Side-chain changes in a nanobody designed against HypA

The starting design was a 125-residue nanobody modelled against HypA, a nickel metallochaperone of hydrogenase maturation from Pseudomonadota. It lay across a helix and a neighbouring strand of the target. All structures and binding outcomes here were predicted by computation, and none was measured.

Target sequence: MHEAHLMKDFIHKIEQIAVQEKAKKVTSVRVWLGALTNMSSAHFMEHFMQSSVGTIAEGALVETVISTDFLDKNAQNIIIDSLEVDL

Starting nanobody: DVQLVESGGGLVNPGGSLRLSCAASGRNSRFLIRGWFRQAPGKEREFVVAINVLGNTDDAVSLEGRFTISRDNAKNTVYLQINSLRPEDTAVYYCASLRKYRYHPRLTPEEVDYWGQGTLVTVSS

Co-folded model of the target and the binder:
């Protein structure tokens, strides 16, 4: 439930960037996983692949960075660390 | 082709303010990070400030928050507000643009996709 909300917001932000810049597709995304999310790289990638079907992010290459800083202000969130698009 | 055109440079007194503009035009002139660098005579080009498409900014700590960036998407233009000008701020100011998105939009000169021609800011004594 918490993970589904995080994934929905994550994909929504990717779409915001893509729409604002009139991108044709998202080619890669690097995600920063907050320490309190308790997400593994494999878990995130499986969920992202399923949730991105039908969106501009479908098929994007995914790279994860996992934080161990439980005091980070974003420790309960996932953040788009970087994003590449085709315009 | 892409063109980045800076304007707004000039001669100002110490303690004054300036607002620089950088308009982007041409095919594929949308960028996910826009920013400013500067180069004083005899020095390397240095990072000043940048903004990403979601509005996050990053500035050089040494500039003490005197440099503020903003973006007008309708005009495809970014602005640099420079306050409390000092003689050491004398430099050619260059706008810079990058097609990749990053959460922290700080740029290095090597990764910049397009540069403007520069606009000179001179702070008198």
């Amino acid at each position: 439930m918490h993970e589904a909300h995080l994934m929905k917001d994550f994909i929504h932000k990717i779409e915001q960037i893509a729409v604002q810049e009139k991108a044709k597709k998202v080619t890669s995304v690097r995600v920063w996983l907050g320490a309190l999310t308790n997400m593994s790289s494999a878990h995130f990638m499986e969920h992202f692949m399923q949730s991105s079907v039908g969106t501009i992010a479908e098929g994007a290459l995914v790279e994860t960075v996992i934080s161990t800083d439980f005091l980070d202000k974003n420790a309960q969130n996932i953040i788009i660390d970087s994003l590449e698009v085709d315009l | 082709d892409v063109q980045l055109v800076e304007s707004g440079g000039g001669l100002v007194n110490p303690g004054g303010s300036l607002r620089l503009s950088c308009a982007a035009s041409g095919r594929n002139s949308r960028f996910l990070i826009r920013g400013w660098f500067r180069q004083a005579p005899g020095k390397e080009r240095e990072f000043v400030v940048a903004i990403n498409v979601l509005g996050n900014t990053d500035d050089a700590v040494s500039l003490e928050g005197r440099f503020t960036i903003s973006r007008d998407n309708a005009k495809n233009t970014v602005y640099l507000q420079i306050n409390s000008l000092r003689p050491e701020d004398t430099a050619v100011y260059y706008c810079a643009s990058l097609r990749k998105y990053r959460y922290h939009p700080r740029l290095t000169p090597e990764e910049v996709d397009y540069w403007g021609q520069g606009t000179l800011v001179t702070v008198s004594s």

With each chain numbered sequentially, the binder's Leu32 in CDR1 and Val53 and Leu54 in CDR2 gathered around Ile17 of the target helix. CDR3 ran along the strand, where Tyr101 and Tyr103 made backbone hydrogen bonds with target Leu83 and Asp81, and Lys100 formed a salt bridge with target Glu84. Each mutant was compared with the parent sequence, meaning the best design up to that point.

The first mutant, F31Y, added a hydroxyl to Phe31 in CDR1, which only grazed target Glu21. It ranked about level with the parent sequence and was not kept. Tyr31 made the same marginal contact, so the hydroxyl probably had little to act on.

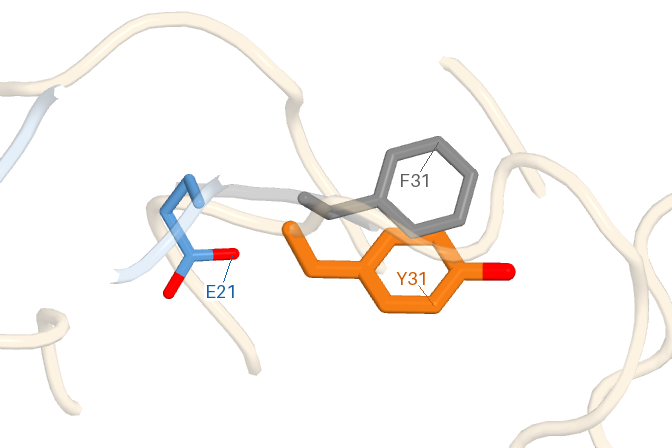
F31Y beside target Glu21, with the old side chain in gray, the new one in orange and the target in blue. The close-ups each come from a single predicted structure, whose polar contacts are dashed; some don't hold up in repeat predictions, and the text doesn't count them.

L54N+Y101F+Y103F made Leu54 polar where it met target Ile17, and removed the hydroxyls from both tyrosines along the target strand. The mutant ranked far worse. It could not be placed reliably on the target, and the three changes could not be judged separately.

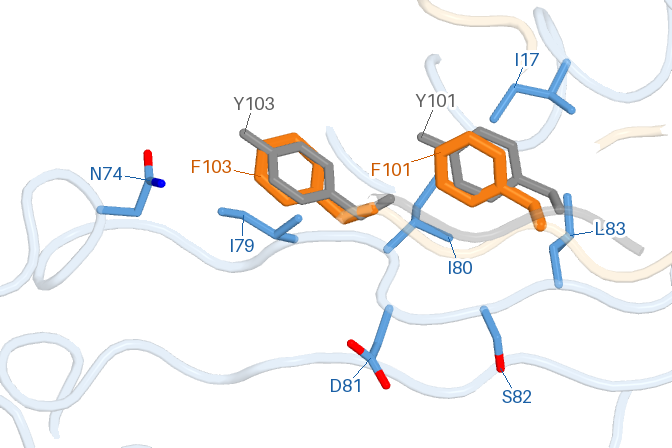
Y101F and Y103F with target Ile17 and the strand from Ile79 to Leu83.

Y101D put a short acid in place of Tyr101, which spanned target Ile17 on the helix and Ile80, Ser82 and Leu83 on the strand. This change was predicted to impair binding severely. No dependable pose emerged, plausibly because a charge is costly to bury among these largely nonpolar residues.

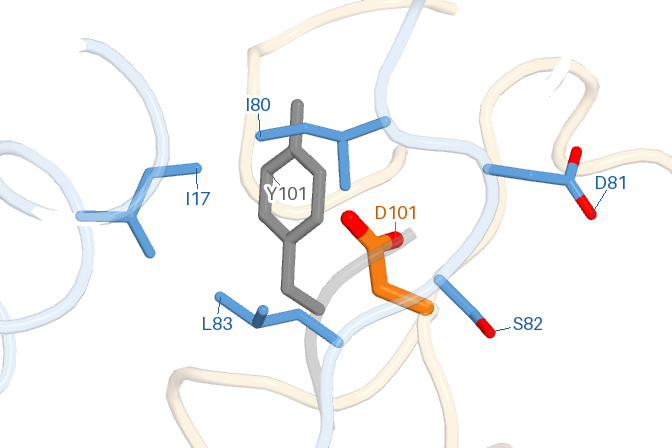
Y101D among target Ile17, Ile80, Ser82 and Leu83.

Y101F retained the ring that lay against those same residues and removed only its hydroxyl. It came out behind in the prediction, though by less than the aspartate. Its placement was uncertain too. The hydroxyl seemed to matter, but the contacts did not show why, since the hydrogen bond to target Leu83 used the backbone.

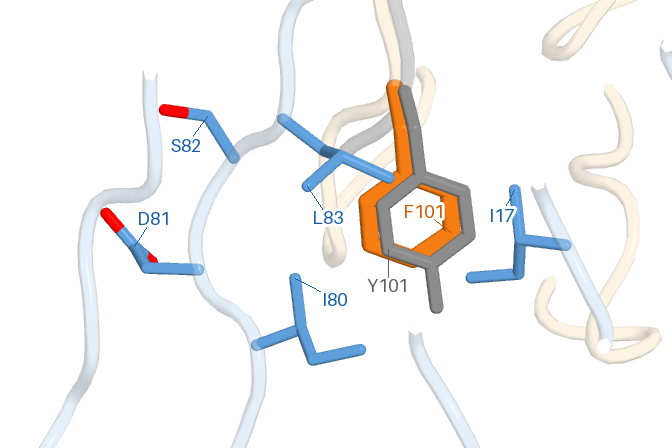
Y101F with target Ile17 and Ile80 through Leu83.

Y101L offered the patch around target Ile17 and Leu83 a branched aliphatic side chain instead of tyrosine. The mutant ranked far worse and had no well-defined pose. Hydrophobic character alone was apparently insufficient, and the reach and flat face of a ring probably counted as well.

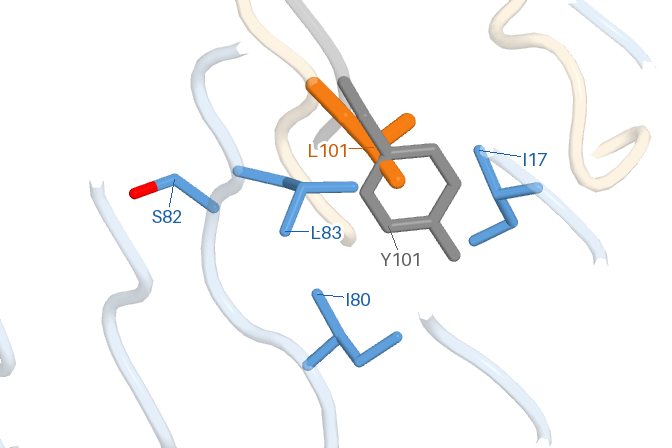
Y101L near target Ile17, Ile80, Ser82 and Leu83.

Y103R introduced a positive charge where Tyr103 rested on target Ile79 and Asp81. It was predicted to improve binding and became the parent sequence. Arg103 preserved both contacts and the backbone hydrogen bond while adding a salt bridge to Asp81. Its long stem probably stood in for the ring as its tip paired with the acid.

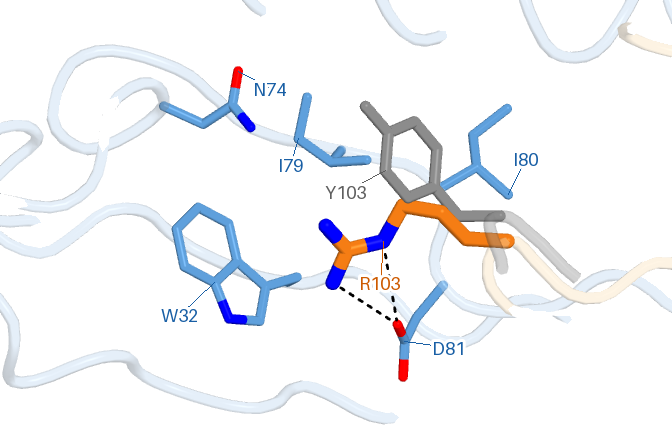
Y103R with target Trp32, Asn74, Ile79 and Asp81.

L32A shortened the CDR1 leucine that leaned on target Ile17 and Glu21. This mutant came out ahead in the prediction, and the change was carried forward with Y103R. Ala32 made no consistent contact and Val53 left target Gln20, but the binder's Phe31 now settled against target Ile17, Glu21 and Leu83. Removing bulk may have made room for the neighbouring ring.

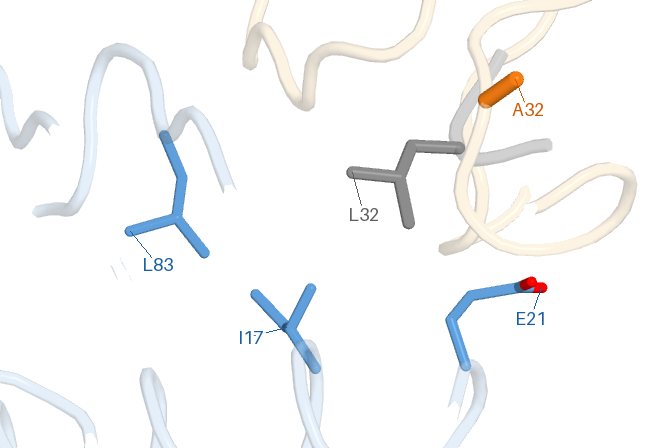
L32A beside target Ile17, Glu21 and Leu83.

R102Y placed a ring in CDR3 where Arg102 lightly brushed target Asp81 and Ser82. It ranked far worse. Tyr102 pressed against Ser82, and the binder's Ala32 and Val53 gained helix contacts, but Phe31 lost its new packing. The ring may have shifted how the whole nanobody sat.

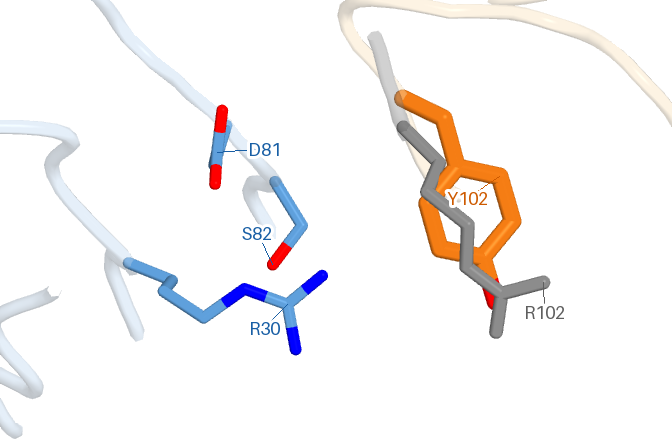
R102Y with target Arg30, Asp81 and Ser82.

F31Y+R102M+R103H altered Phe31, then lying on target Ile17, Glu21, Leu83 and Val85, along with the peripheral Arg102 and the salt-bridging Arg103. The combination fell far behind in the prediction. Tyr31 barely reached Glu21, Met102 stayed peripheral, and His103 held the backbone bond to target Asp81 without the salt bridge. Both the lost packing and the lost charge pair could have contributed.

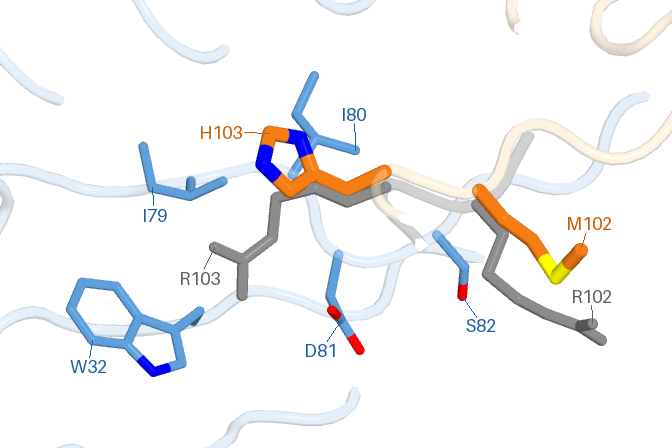
R103H and R102M near target Trp32 and Ile79 through Ser82.

S29H enlarged a CDR1 serine that just reached target Glu21. Predicted binding was essentially unchanged, and the parent sequence stood. His29 found no lasting partner, suggesting that this position lay outside the working interface.

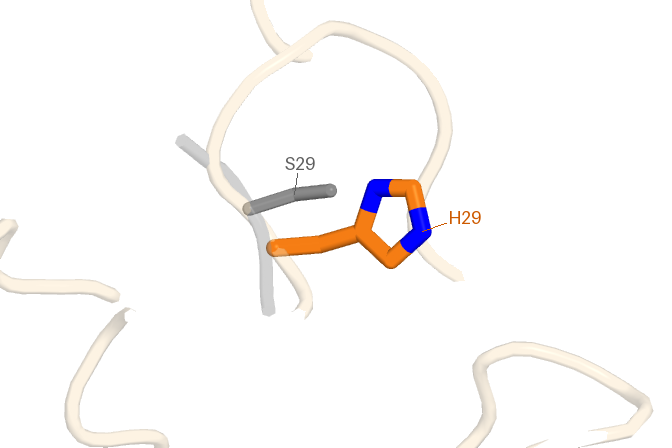
S29H, with no target residue close enough to be drawn.

N28G+A32L+R103S changed two CDR1 residues that had no steady hold on the target, and shortened the arginine paired with target Asp81. It ranked far worse, with no trustworthy pose. Undoing L32A and giving up the salt bridge were both plausible causes, while the effect of the glycine remained unknown.

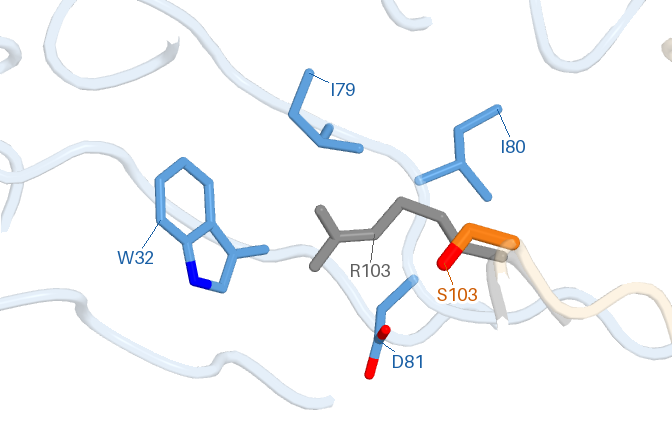
R103S with target Trp32, Ile79, Ile80 and Asp81.

L54R+Y101Q+R103D replaced Leu54 on target Ile17, Tyr101 between helix and strand, and Arg103 at target Asp81. Together the changes were predicted to impair binding greatly. The nanobody adopted a different pose, with Arg54 against target Trp32 and Ile79 and salt-bridged to Asp81. Gln101 touched Asp81, Asp103 had no stable contact, and both backbone bonds to the strand were gone. Loss of the ring and repulsion between the aspartates may have disfavored the original arrangement.

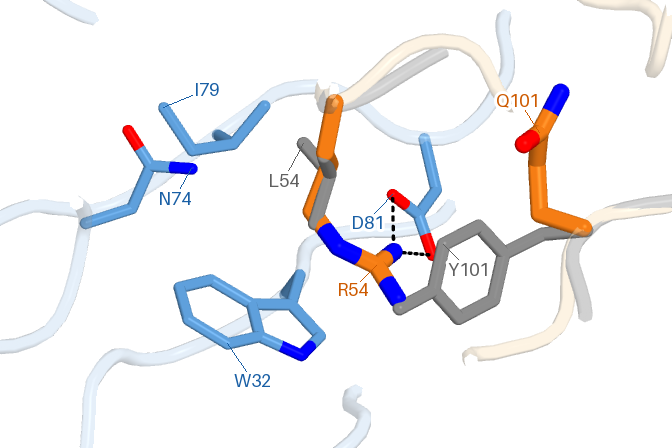
Y101Q and L54R near target Trp32, Asn74, Ile79 and Asp81, with the old binder laid onto the new pose.

R30N+R99Y+R102T exchanged three binder arginines. Arg30 in CDR1 made a backbone hydrogen bond to target Glu21, while in CDR3 Arg99 skimmed target Leu87 and Arg102 skimmed target Asp81 and Ser82. The mutant ranked far better and became the parent sequence. Asn30 lay against target Glu21 and Lys22, Tyr99 packed against Leu87, and Thr102 remained marginal. Phe31 gave up its packing, while Ala32, Val53 and Leu54 gained contacts with target Glu21, Ile17 and Lys13, respectively. A ring suited to leucine and a broader grip on the helix might explain the gain, but no single change could be credited.

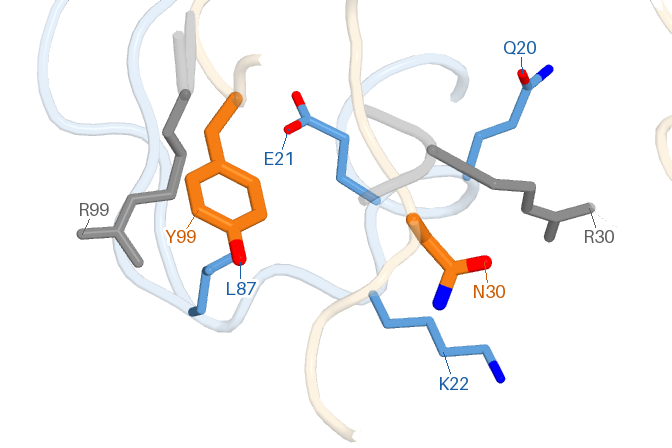
R30N and R99Y with target Gln20, Glu21, Lys22 and Leu87.

N28D+Y99N+Y101I changed Asn28 and Tyr99, both now touching target Leu87, together with the central Tyr101. It came out far behind in the prediction and lacked a reliable pose. The earlier changes at position 101 made the isoleucine a likely cause, although disturbed packing at Leu87 could have added to the loss.

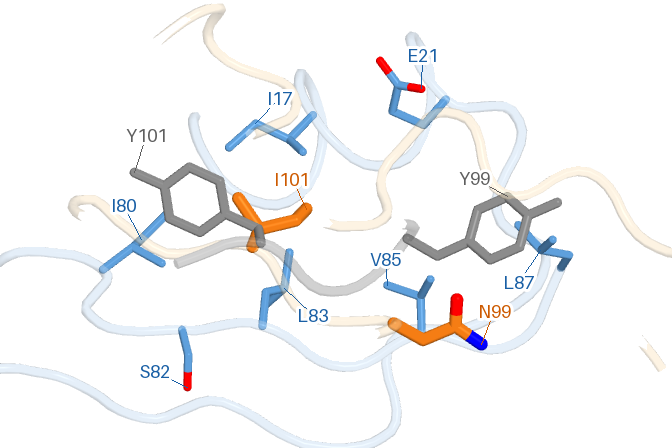
Y101I and Y99N among target Ile17, Ile80, Leu83, Val85 and Leu87.

N28Q+V53P+Y99F varied the same two partners of target Leu87 and put proline where Val53 met target Ile17 and Gln20. This mutant ranked far worse. Phe99 reached target Val85 as well as Leu87, and Phe31 regained some packing, but Gln28 disengaged, Pro53 only grazed target Glu21, and Asn30 and Ala32 lost their contacts. Proline may have distorted CDR2, though its effect was not isolated.

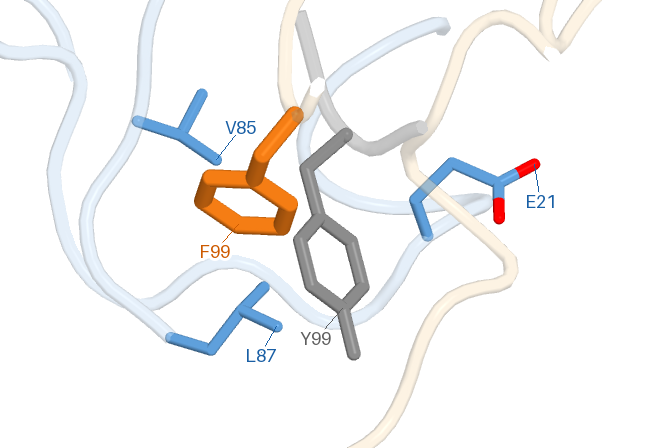
Y99F with target Glu21, Val85 and Leu87.

R103V substituted a small, branched side chain for the arginine on target Ile79 and Asp81. It was predicted to impair binding sharply, and no convincing pose was found. Valine generally suits strands, but here it presumably lacked the reach and charge to engage Asp81.

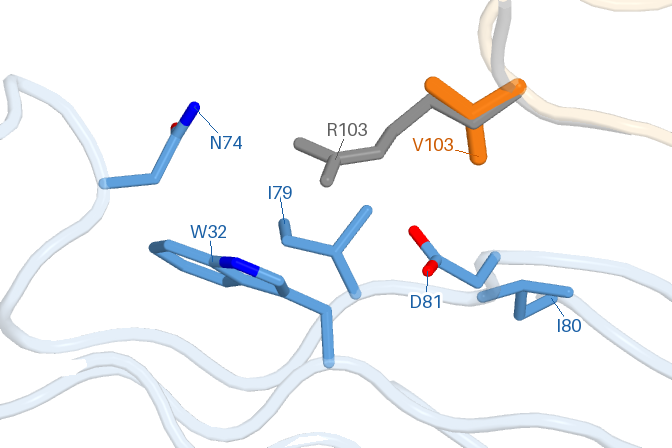
R103V near target Trp32, Asn74, Ile79 and Asp81, with the mutant laid onto the earlier design's pose.

F31Y was then made in the current parent sequence, where Phe31 once more only brushed target Glu21. It ranked far worse. Tyr31 packed against target Ile17, Glu21 and Val85 and hydrogen-bonded to the backbone of target Leu83, while Asn30 and Ala32 came away from the target. Drawing the tyrosine inward apparently cost more than it gained, so a change that had been neutral in one background was unfavorable in another.

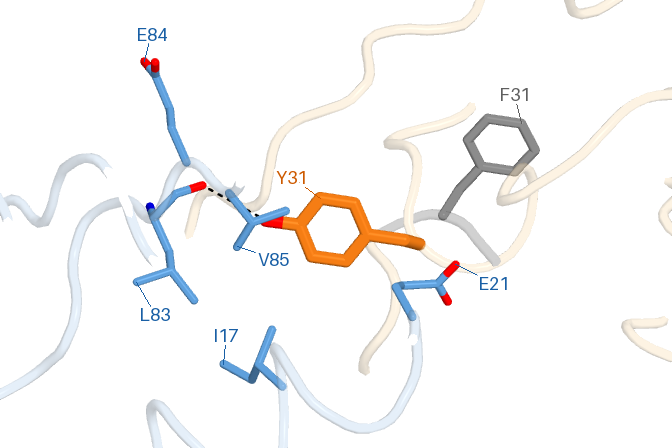
F31Y among target Ile17, Glu21, Leu83 and Val85.

The best design overall was R30N+L32A+R99Y+R102T+Y103R. It ranked far better than the starting design, and its interface was predicted with confidence.

Final nanobody: DVQLVESGGGLVNPGGSLRLSCAASGRNSNFAIRGWFRQAPGKEREFVVAINVLGNTDDAVSLEGRFTISRDNAKNTVYLQINSLRPEDTAVYYCASLYKYTRHPRLTPEEVDYWGQGTLVTVSS

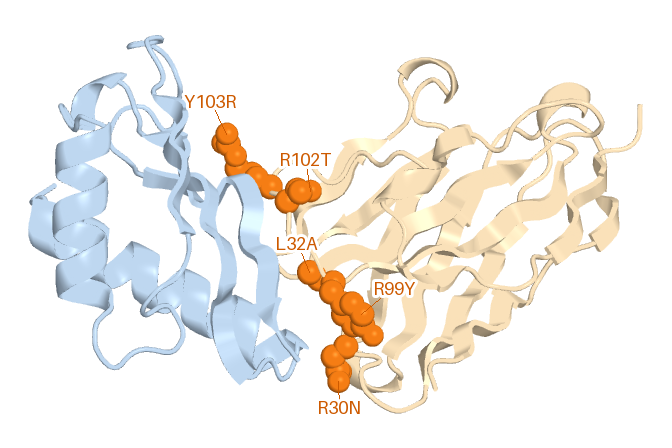
The final complex, with the target in pale blue, the binder in pale orange and side chains that differ from the start as orange spheres.

The predictions favored a binder whose CDR3 paired with the target strand through the backbone at positions 101 and 103. Position 101 called for tyrosine, bridging target Ile17 and Leu83, and position 103 did best with arginine opposite target Asp81. Lys100 supplied another salt bridge, to target Glu84, but was never varied. On the helix, the favored arrangement had a small Ala32 and retained the nonpolar Val53 and Leu54 against target Ile17. Asn30, Tyr99 and Thr102 were favored as a group, with the ring resting on target Leu87.

The predictions argued against replacing Tyr101, even with phenylalanine, against trading Arg103 for a short or uncharged residue, and against tyrosine at 102. They also disfavored tyrosine at 31 once Asn30 and Ala32 lay against target Glu21, where the new contacts of one side chain came at the expense of its neighbours.